# Nanobody design against a RidA family protein

The target is a RidA family protein from Actinomycetes: MVSTSHNPADTQPPAPGFAHATSATGSRIIHISGQVGTDASGRVVAGGLAAQTTQALLNLGRALEAAGGKAADLVSVRFYVVDWDPSKFEALGAAGAAARVHYEFPETAVTLVGVAALFTPEHLIEIEGVAVAD

The starting nanobody, numbered sequentially along its chain, is: DVQLQASGGGSVQAGGSLRLSCVASQNVSRFLILGWYRQVPGSQRERVALIILDKITYAGSVEGRFTISRDNAKNSIYLQMNNLKPEDSAVYYCRAIALGDYWGQGTQVTVSS

Predicted structure:
Amino acid sequence: MVSTSHNPADTQPPAPGFAHATSATGSRIIHISGQVGTDASGRVVAGGLAAQTTQALLNLGRALEAAGGKAADLVSVRFYVVDWDPSKFEALGAAGAAARVHYEFPETAVTLVGVAALFTPEHLIEIEGVAVAD
Amino acid sequence: DVQLQASGGGSVQAGGSLRLSCVASQNVSRFLILGWYRQVPGSQRERVALIILDKITYAGSVEGRFTISRDNAKNSIYLQMNNLKPEDSAVYYCRAIALGDYWGQGTQVTVSS
Repeated sequence: MVSTSHNPADTQPPAPGFAHATSATGSRIIHISGQVGTDASGRVVAGGLAAQTTQALLNLGRALEAAGGKAADLVSVRFYVVDWDPSKFEALGAAGAAARVHYEFPETAVTLVGVAALFTPEHLIEIEGVAVAD
Repeated sequence: DVQLQASGGGSVQAGGSLRLSCVASQNVSRFLILGWYRQVPGSQRERVALIILDKITYAGSVEGRFTISRDNAKNSIYLQMNNLKPEDSAVYYCRAIALGDYWGQGTQVTVSS
């Protein structure tokens, strides 16, 4: 399934990597619970925000596959980052590049917000998503 | 989808100047972080100068000697390097970050003592 990006001509163009809106046609909507930087053994990965973001993106891809979807089916993502500041985009960018080795996520609708804390204090980021598949 | 083309490197004597350029295939005003990094063989890439939204930061070793800037009309970022030292010799890479992370191919700077 291929999603379509939509950016109104009379609004600020989106930063590369997201669209103001995405749409897709398919028979199933897949909701992916927030993923955190925890590996298969249940441990929070070392290496700070970049490493945790990489692992969370890998976990997102795995959850999407378990639901019968593919990376390309992703239509929206939401990032929750503890103590956000714009310099942290450096870590998120590096993580996105690392995760693309395994999952080539498309351009999606995106929300990013800073939070005071996540459910587990060791986690620095949580990522949820929505996909549309057949 | 986003390509960055770095240029302006070369050989120069210590105390000299060079200006690096990086041309993007998309408008540079759309990126959240724009910057220059450098790498000496056998080492990791190190941050040199960044524009984070409106804020500019420099590595301590280059502050006062290097100036990063951008020209949105030309889809370009620049690094003016003054009072160059042999330890500034490296491959310089431009980088642009939004939700994607994009690197230029690098341009070599060689400073002779």

All structures and binding effects here are computed predictions, not measurements.

## CDR3 and the helix-facing residues

Trial 1 makes L99F in the binder's CDR3. The predicted outcome is a gain of affinity. Leucine lies against target G17, F18 and V110, with a backbone hydrogen bond to target P16. Phenylalanine keeps these contacts and also reaches target F89 and L112, so the larger ring probably fills this hydrophobic patch better. L99F is carried forward.

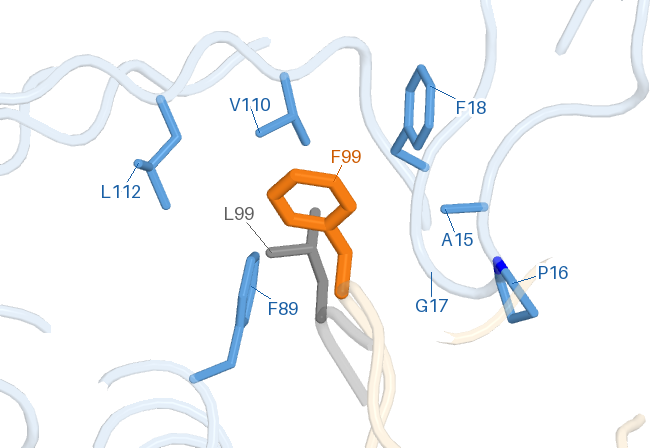
L99F near target F18, F89, V110 and L112, with the old side chain gray, the new one orange and the target blue. Only one of the repeated predictions is pictured each time, with dashes for its possible hydrogen bonds; a bond that most other predictions lack is treated as absent in the text.

Trial 2 pairs I33L in CDR1 with I52F in CDR2. The modelled complex appears far less stable than the best design so far. Binder I33 touches target S87, F89 and E90, and I52 touches target P86 and S87, all helical residues. The variant cannot be placed reliably, and this trial cannot separate the two effects.

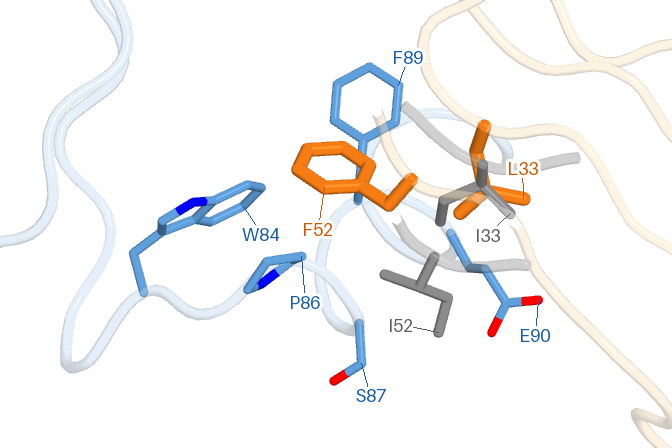
I33L and I52F beside target P86, S87, F89 and E90.

Trial 3 makes A98G in CDR3, and the predicted grip loosens. Alanine rests on target loop residues A15 and P16, while the variant's binding position is uncertain. Glycine removes a methyl group and frees the backbone, either of which could be costly.

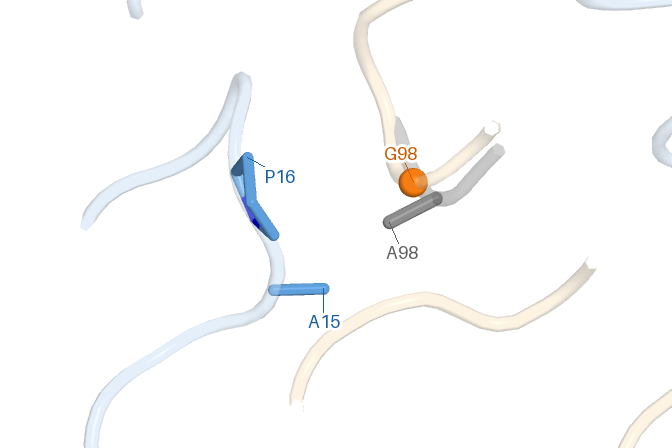
A98G beside target A15 and P16.

Trial 4, I52N, is expected to impair binding severely. The model finds no dependable arrangement for this complex. A polar amide is probably a poor substitute for the hydrocarbon that covers target P86 and S87.

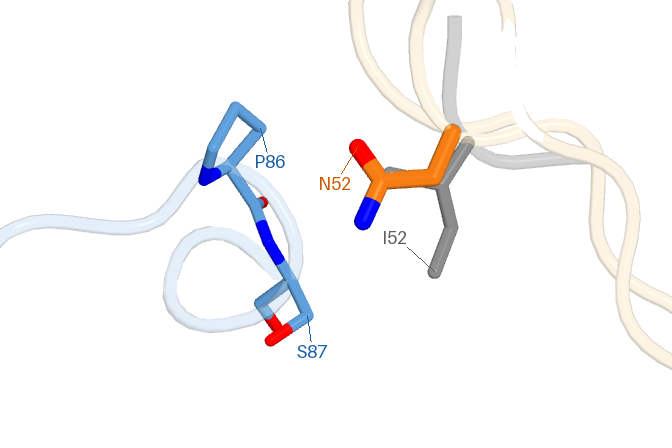
I52N beside target P86 and S87.

Trial 5 is I33S, and the prediction is a large loss of affinity. The variant has no well-defined binding geometry. Serine is small and polar, so it probably cannot reproduce isoleucine's packing across target S87, F89 and E90.

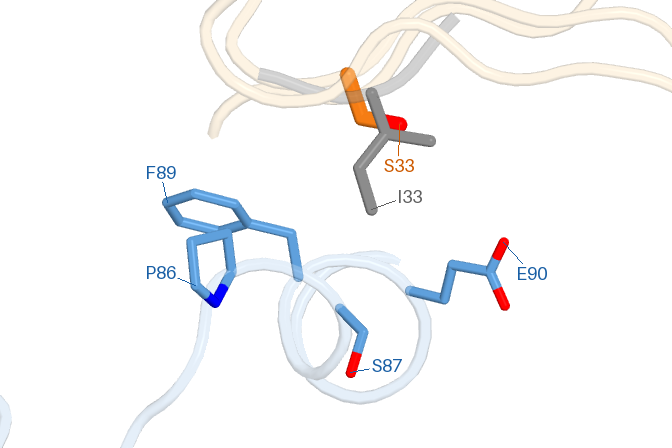
I33S near target S87, F89 and E90.

Carrying D101P in CDR3, the modelled complex of trial 6 appears much less stable. Aspartate sits against target helix residue G93, but proline's contacts cannot be assigned. Proline restricts the backbone and lacks an amide hydrogen, which may distort the binder's loop. The best design so far still carries only L99F.

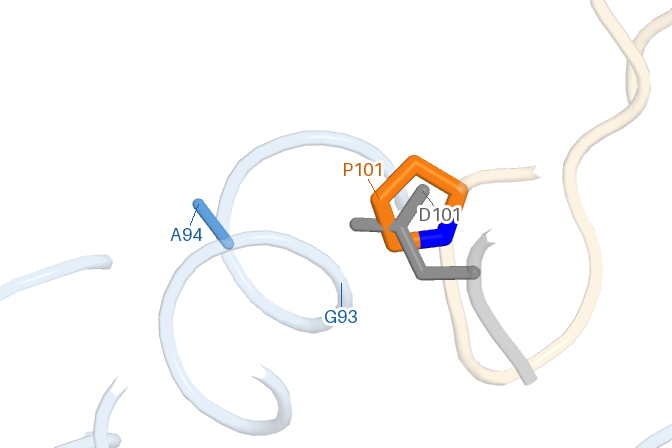
D101P beside target G93 and A94.

## CDR1 between the target's loop and helix

Trial 7 makes L32Y in CDR1, and the predicted grip tightens greatly. Leucine touches only target F89, whereas tyrosine touches both F89 and A15. The longer aromatic side chain seems to bridge the target's helix and loop, outweighing a lost contact between binder R30 and target P13. L32Y is kept alongside L99F.

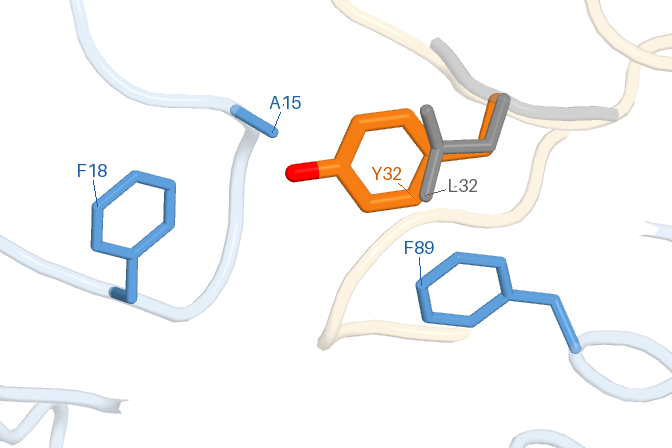
L32Y among target A15, F18 and F89.

Trial 8 combines Y32F with A98G, a pair predicted to impair binding relative to the best design so far. F32 retains the contacts with target A15 and F89, and binder R30 regains target P13. However, G98 only grazes target A15, P16 and F89, where alanine sits firmly against the first two. Since A98G alone is unfavorable in trial 3, it may account for the loss, and the value of the tyrosine hydroxyl remains unknown. Neither mutation is kept.

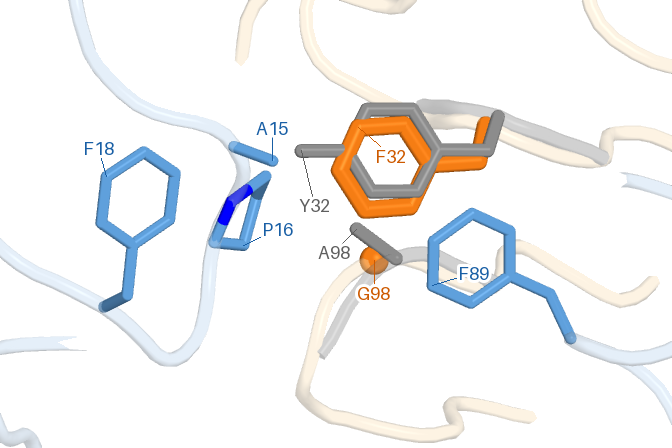
Y32F and A98G near target A15, P16, F18 and F89.

## Around target P86, E90 and P16

Trial 9 makes L50Y in CDR2, with a predicted loss of affinity. Leucine just brushes target E90, tyrosine makes no consistent target contact, and binder R30 again picks up target P13. These small changes do not explain the result.

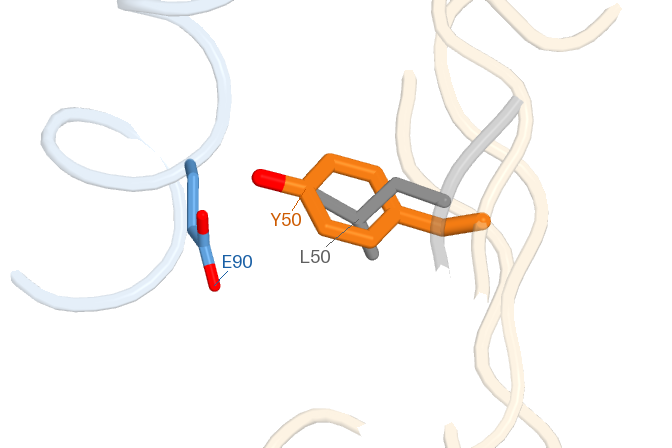
L50Y near target E90.

With I52M, the computed complex of trial 10 appears less stable. Methionine keeps isoleucine's contact with target S87 but loses P86. A compact, branched side chain may fit the proline ring better than a flexible one, even when both are hydrophobic.

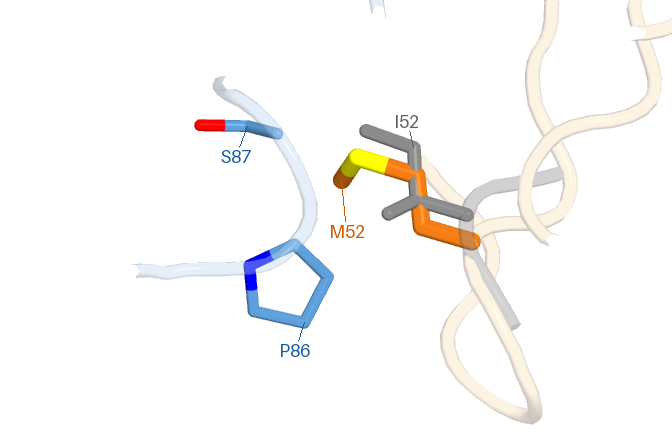
I52M beside target P86 and S87.

Trial 11 joins R30F in CDR1 with Y102F in CDR3, and the predicted grip loosens. Arginine donates a hydrogen bond to the backbone of target P14 and lies against P16. F30 touches target P13 and P16, but its ring cannot make that bond. Meanwhile, binder position 102 goes from resting on target P16 to skimming it. Either loss could matter.

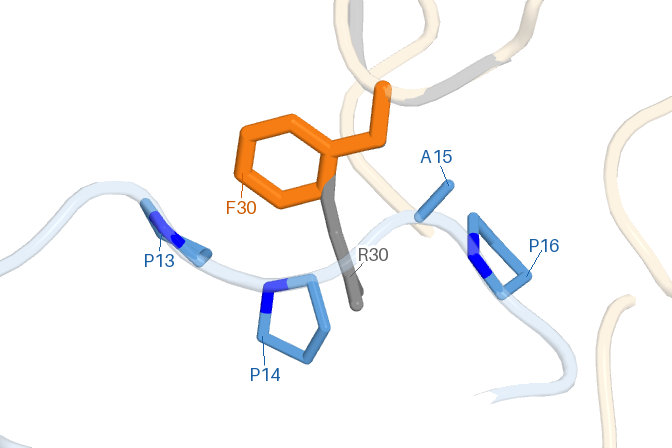
R30F along target P13, P14, A15 and P16.

Trial 12 makes I33L alone, which is expected to impair binding. Of isoleucine's three target partners, S87, F89 and E90, leucine keeps only E90. Binder F99 also loses target F79, F89 and L112. Because leucine and isoleucine are isomers, the likely cause is shape, with effects that extend to CDR3. No mutation from trials 9 to 12 is retained.

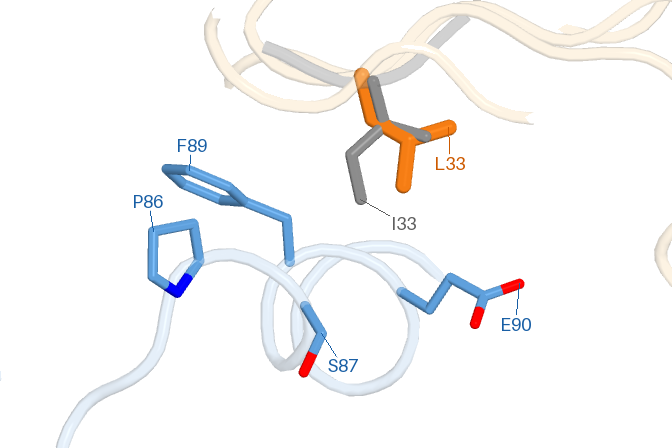
I33L near target S87, F89 and E90.

Trial 13 pairs L53V in CDR2 with R95P in CDR3. The predicted outcome is a gain of affinity. Valine preserves leucine's contact with target P86. Proline gives up arginine's salt bridge to target E90 and its hydrogen bond to that residue's backbone, and makes no lasting contact of its own.

Elsewhere, binder D101 gains a backbone-to-backbone hydrogen bond with target G93, and binder R30 reaches target A15. Binder I97 loses target F89, and binder A98 loses target A15 and P16. Proline may settle CDR3 into a more favorable shape, but neither mutation is tested alone, so the credit stays with the pair. Both are carried forward.

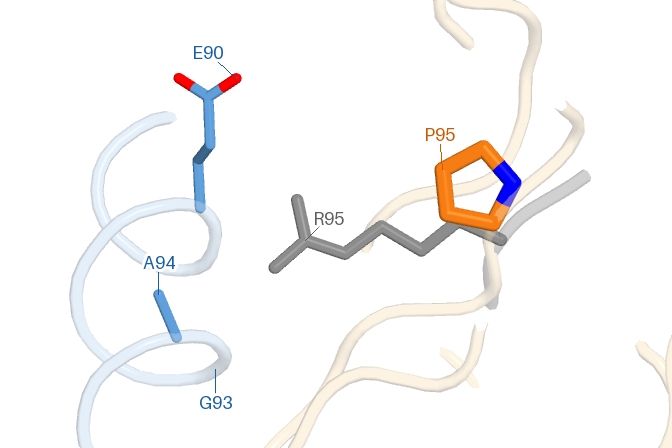
R95P near target E90, G93 and A94.

## CDR1 against target F89

Carrying I33T, the modelled complex of trial 14 appears far less stable than the best design so far. No reliable placement emerges. Threonine branches like isoleucine but is shorter and polar, so branching alone seems insufficient for packing against target S87, F89 and E90.

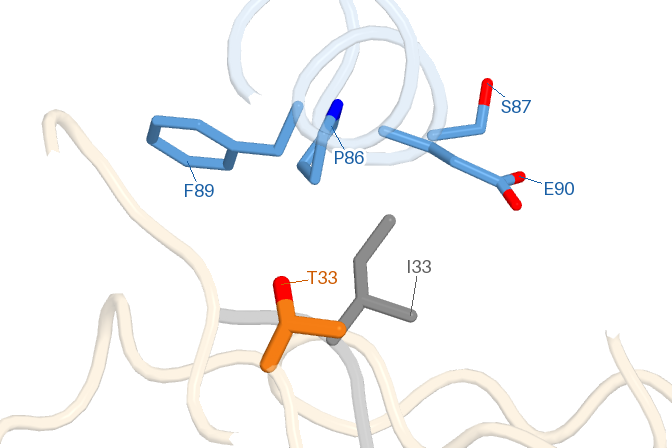
I33T near target S87, F89 and E90.

Trial 15 makes Y32D, and the predicted grip loosens sharply. The ring spanning target A15 and F89 is gone, and the new contacts are uncertain. A short, charged aspartate would probably cover little of this nonpolar surface and be costly to bury. Like I33T, it is discarded.

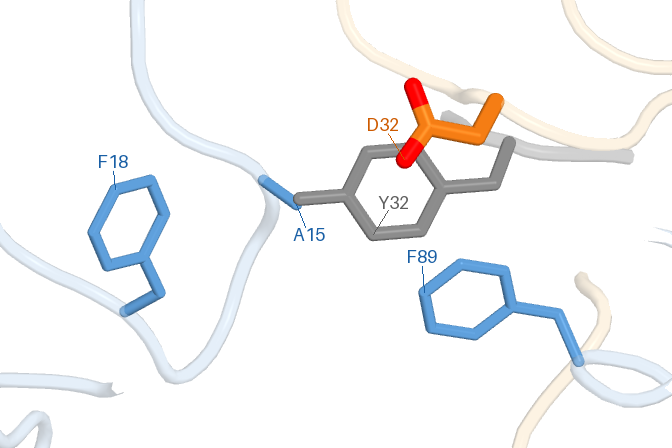
Y32D laid onto the earlier design's pose, near target A15, F18 and F89.

## The interface as a whole

The best design overall carries L32Y, L53V, R95P and L99F. Its interface is modelled with confidence, and it is predicted to bind far better than the starting nanobody.

Its sequence is: DVQLQASGGGSVQAGGSLRLSCVASQNVSRFYILGWYRQVPGSQRERVALIIVDKITYAGSVEGRFTISRDNAKNSIYLQMNNLKPEDSAVYYCPAIAFGDYWGQGTQVTVSS

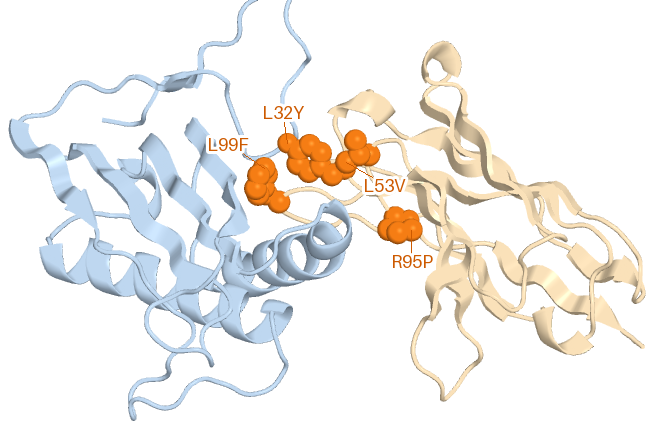
The final complex, with the target pale blue, the binder pale orange and the mutated side chains as orange spheres.

The predictions favor a binder that surrounds target F89 with closely fitting, largely nonpolar side chains. Binder position 32 prefers an aromatic ring that also reaches target A15, and position 99 a phenylalanine that also meets target F18, F79 and V110. Isoleucine is the best residue tried at both 33 and 52, against the target helix. V53 and P95 are favored together.

The favored design also keeps polar contacts from binder R30 to the backbone of target P14, from the backbone of binder D101 to target G93, and from framework Y37 and R47 to target E90, although these two framework residues are untested.

The predictions most strongly disfavor small polar or charged residues at binder positions 32, 33 and 52, and proline at 101. They also argue against leucine at 33, tyrosine at 50, methionine at 52, glycine at 98 and the R30F and Y102F pair. On this surface, shape appears to matter as well as hydrophobicity.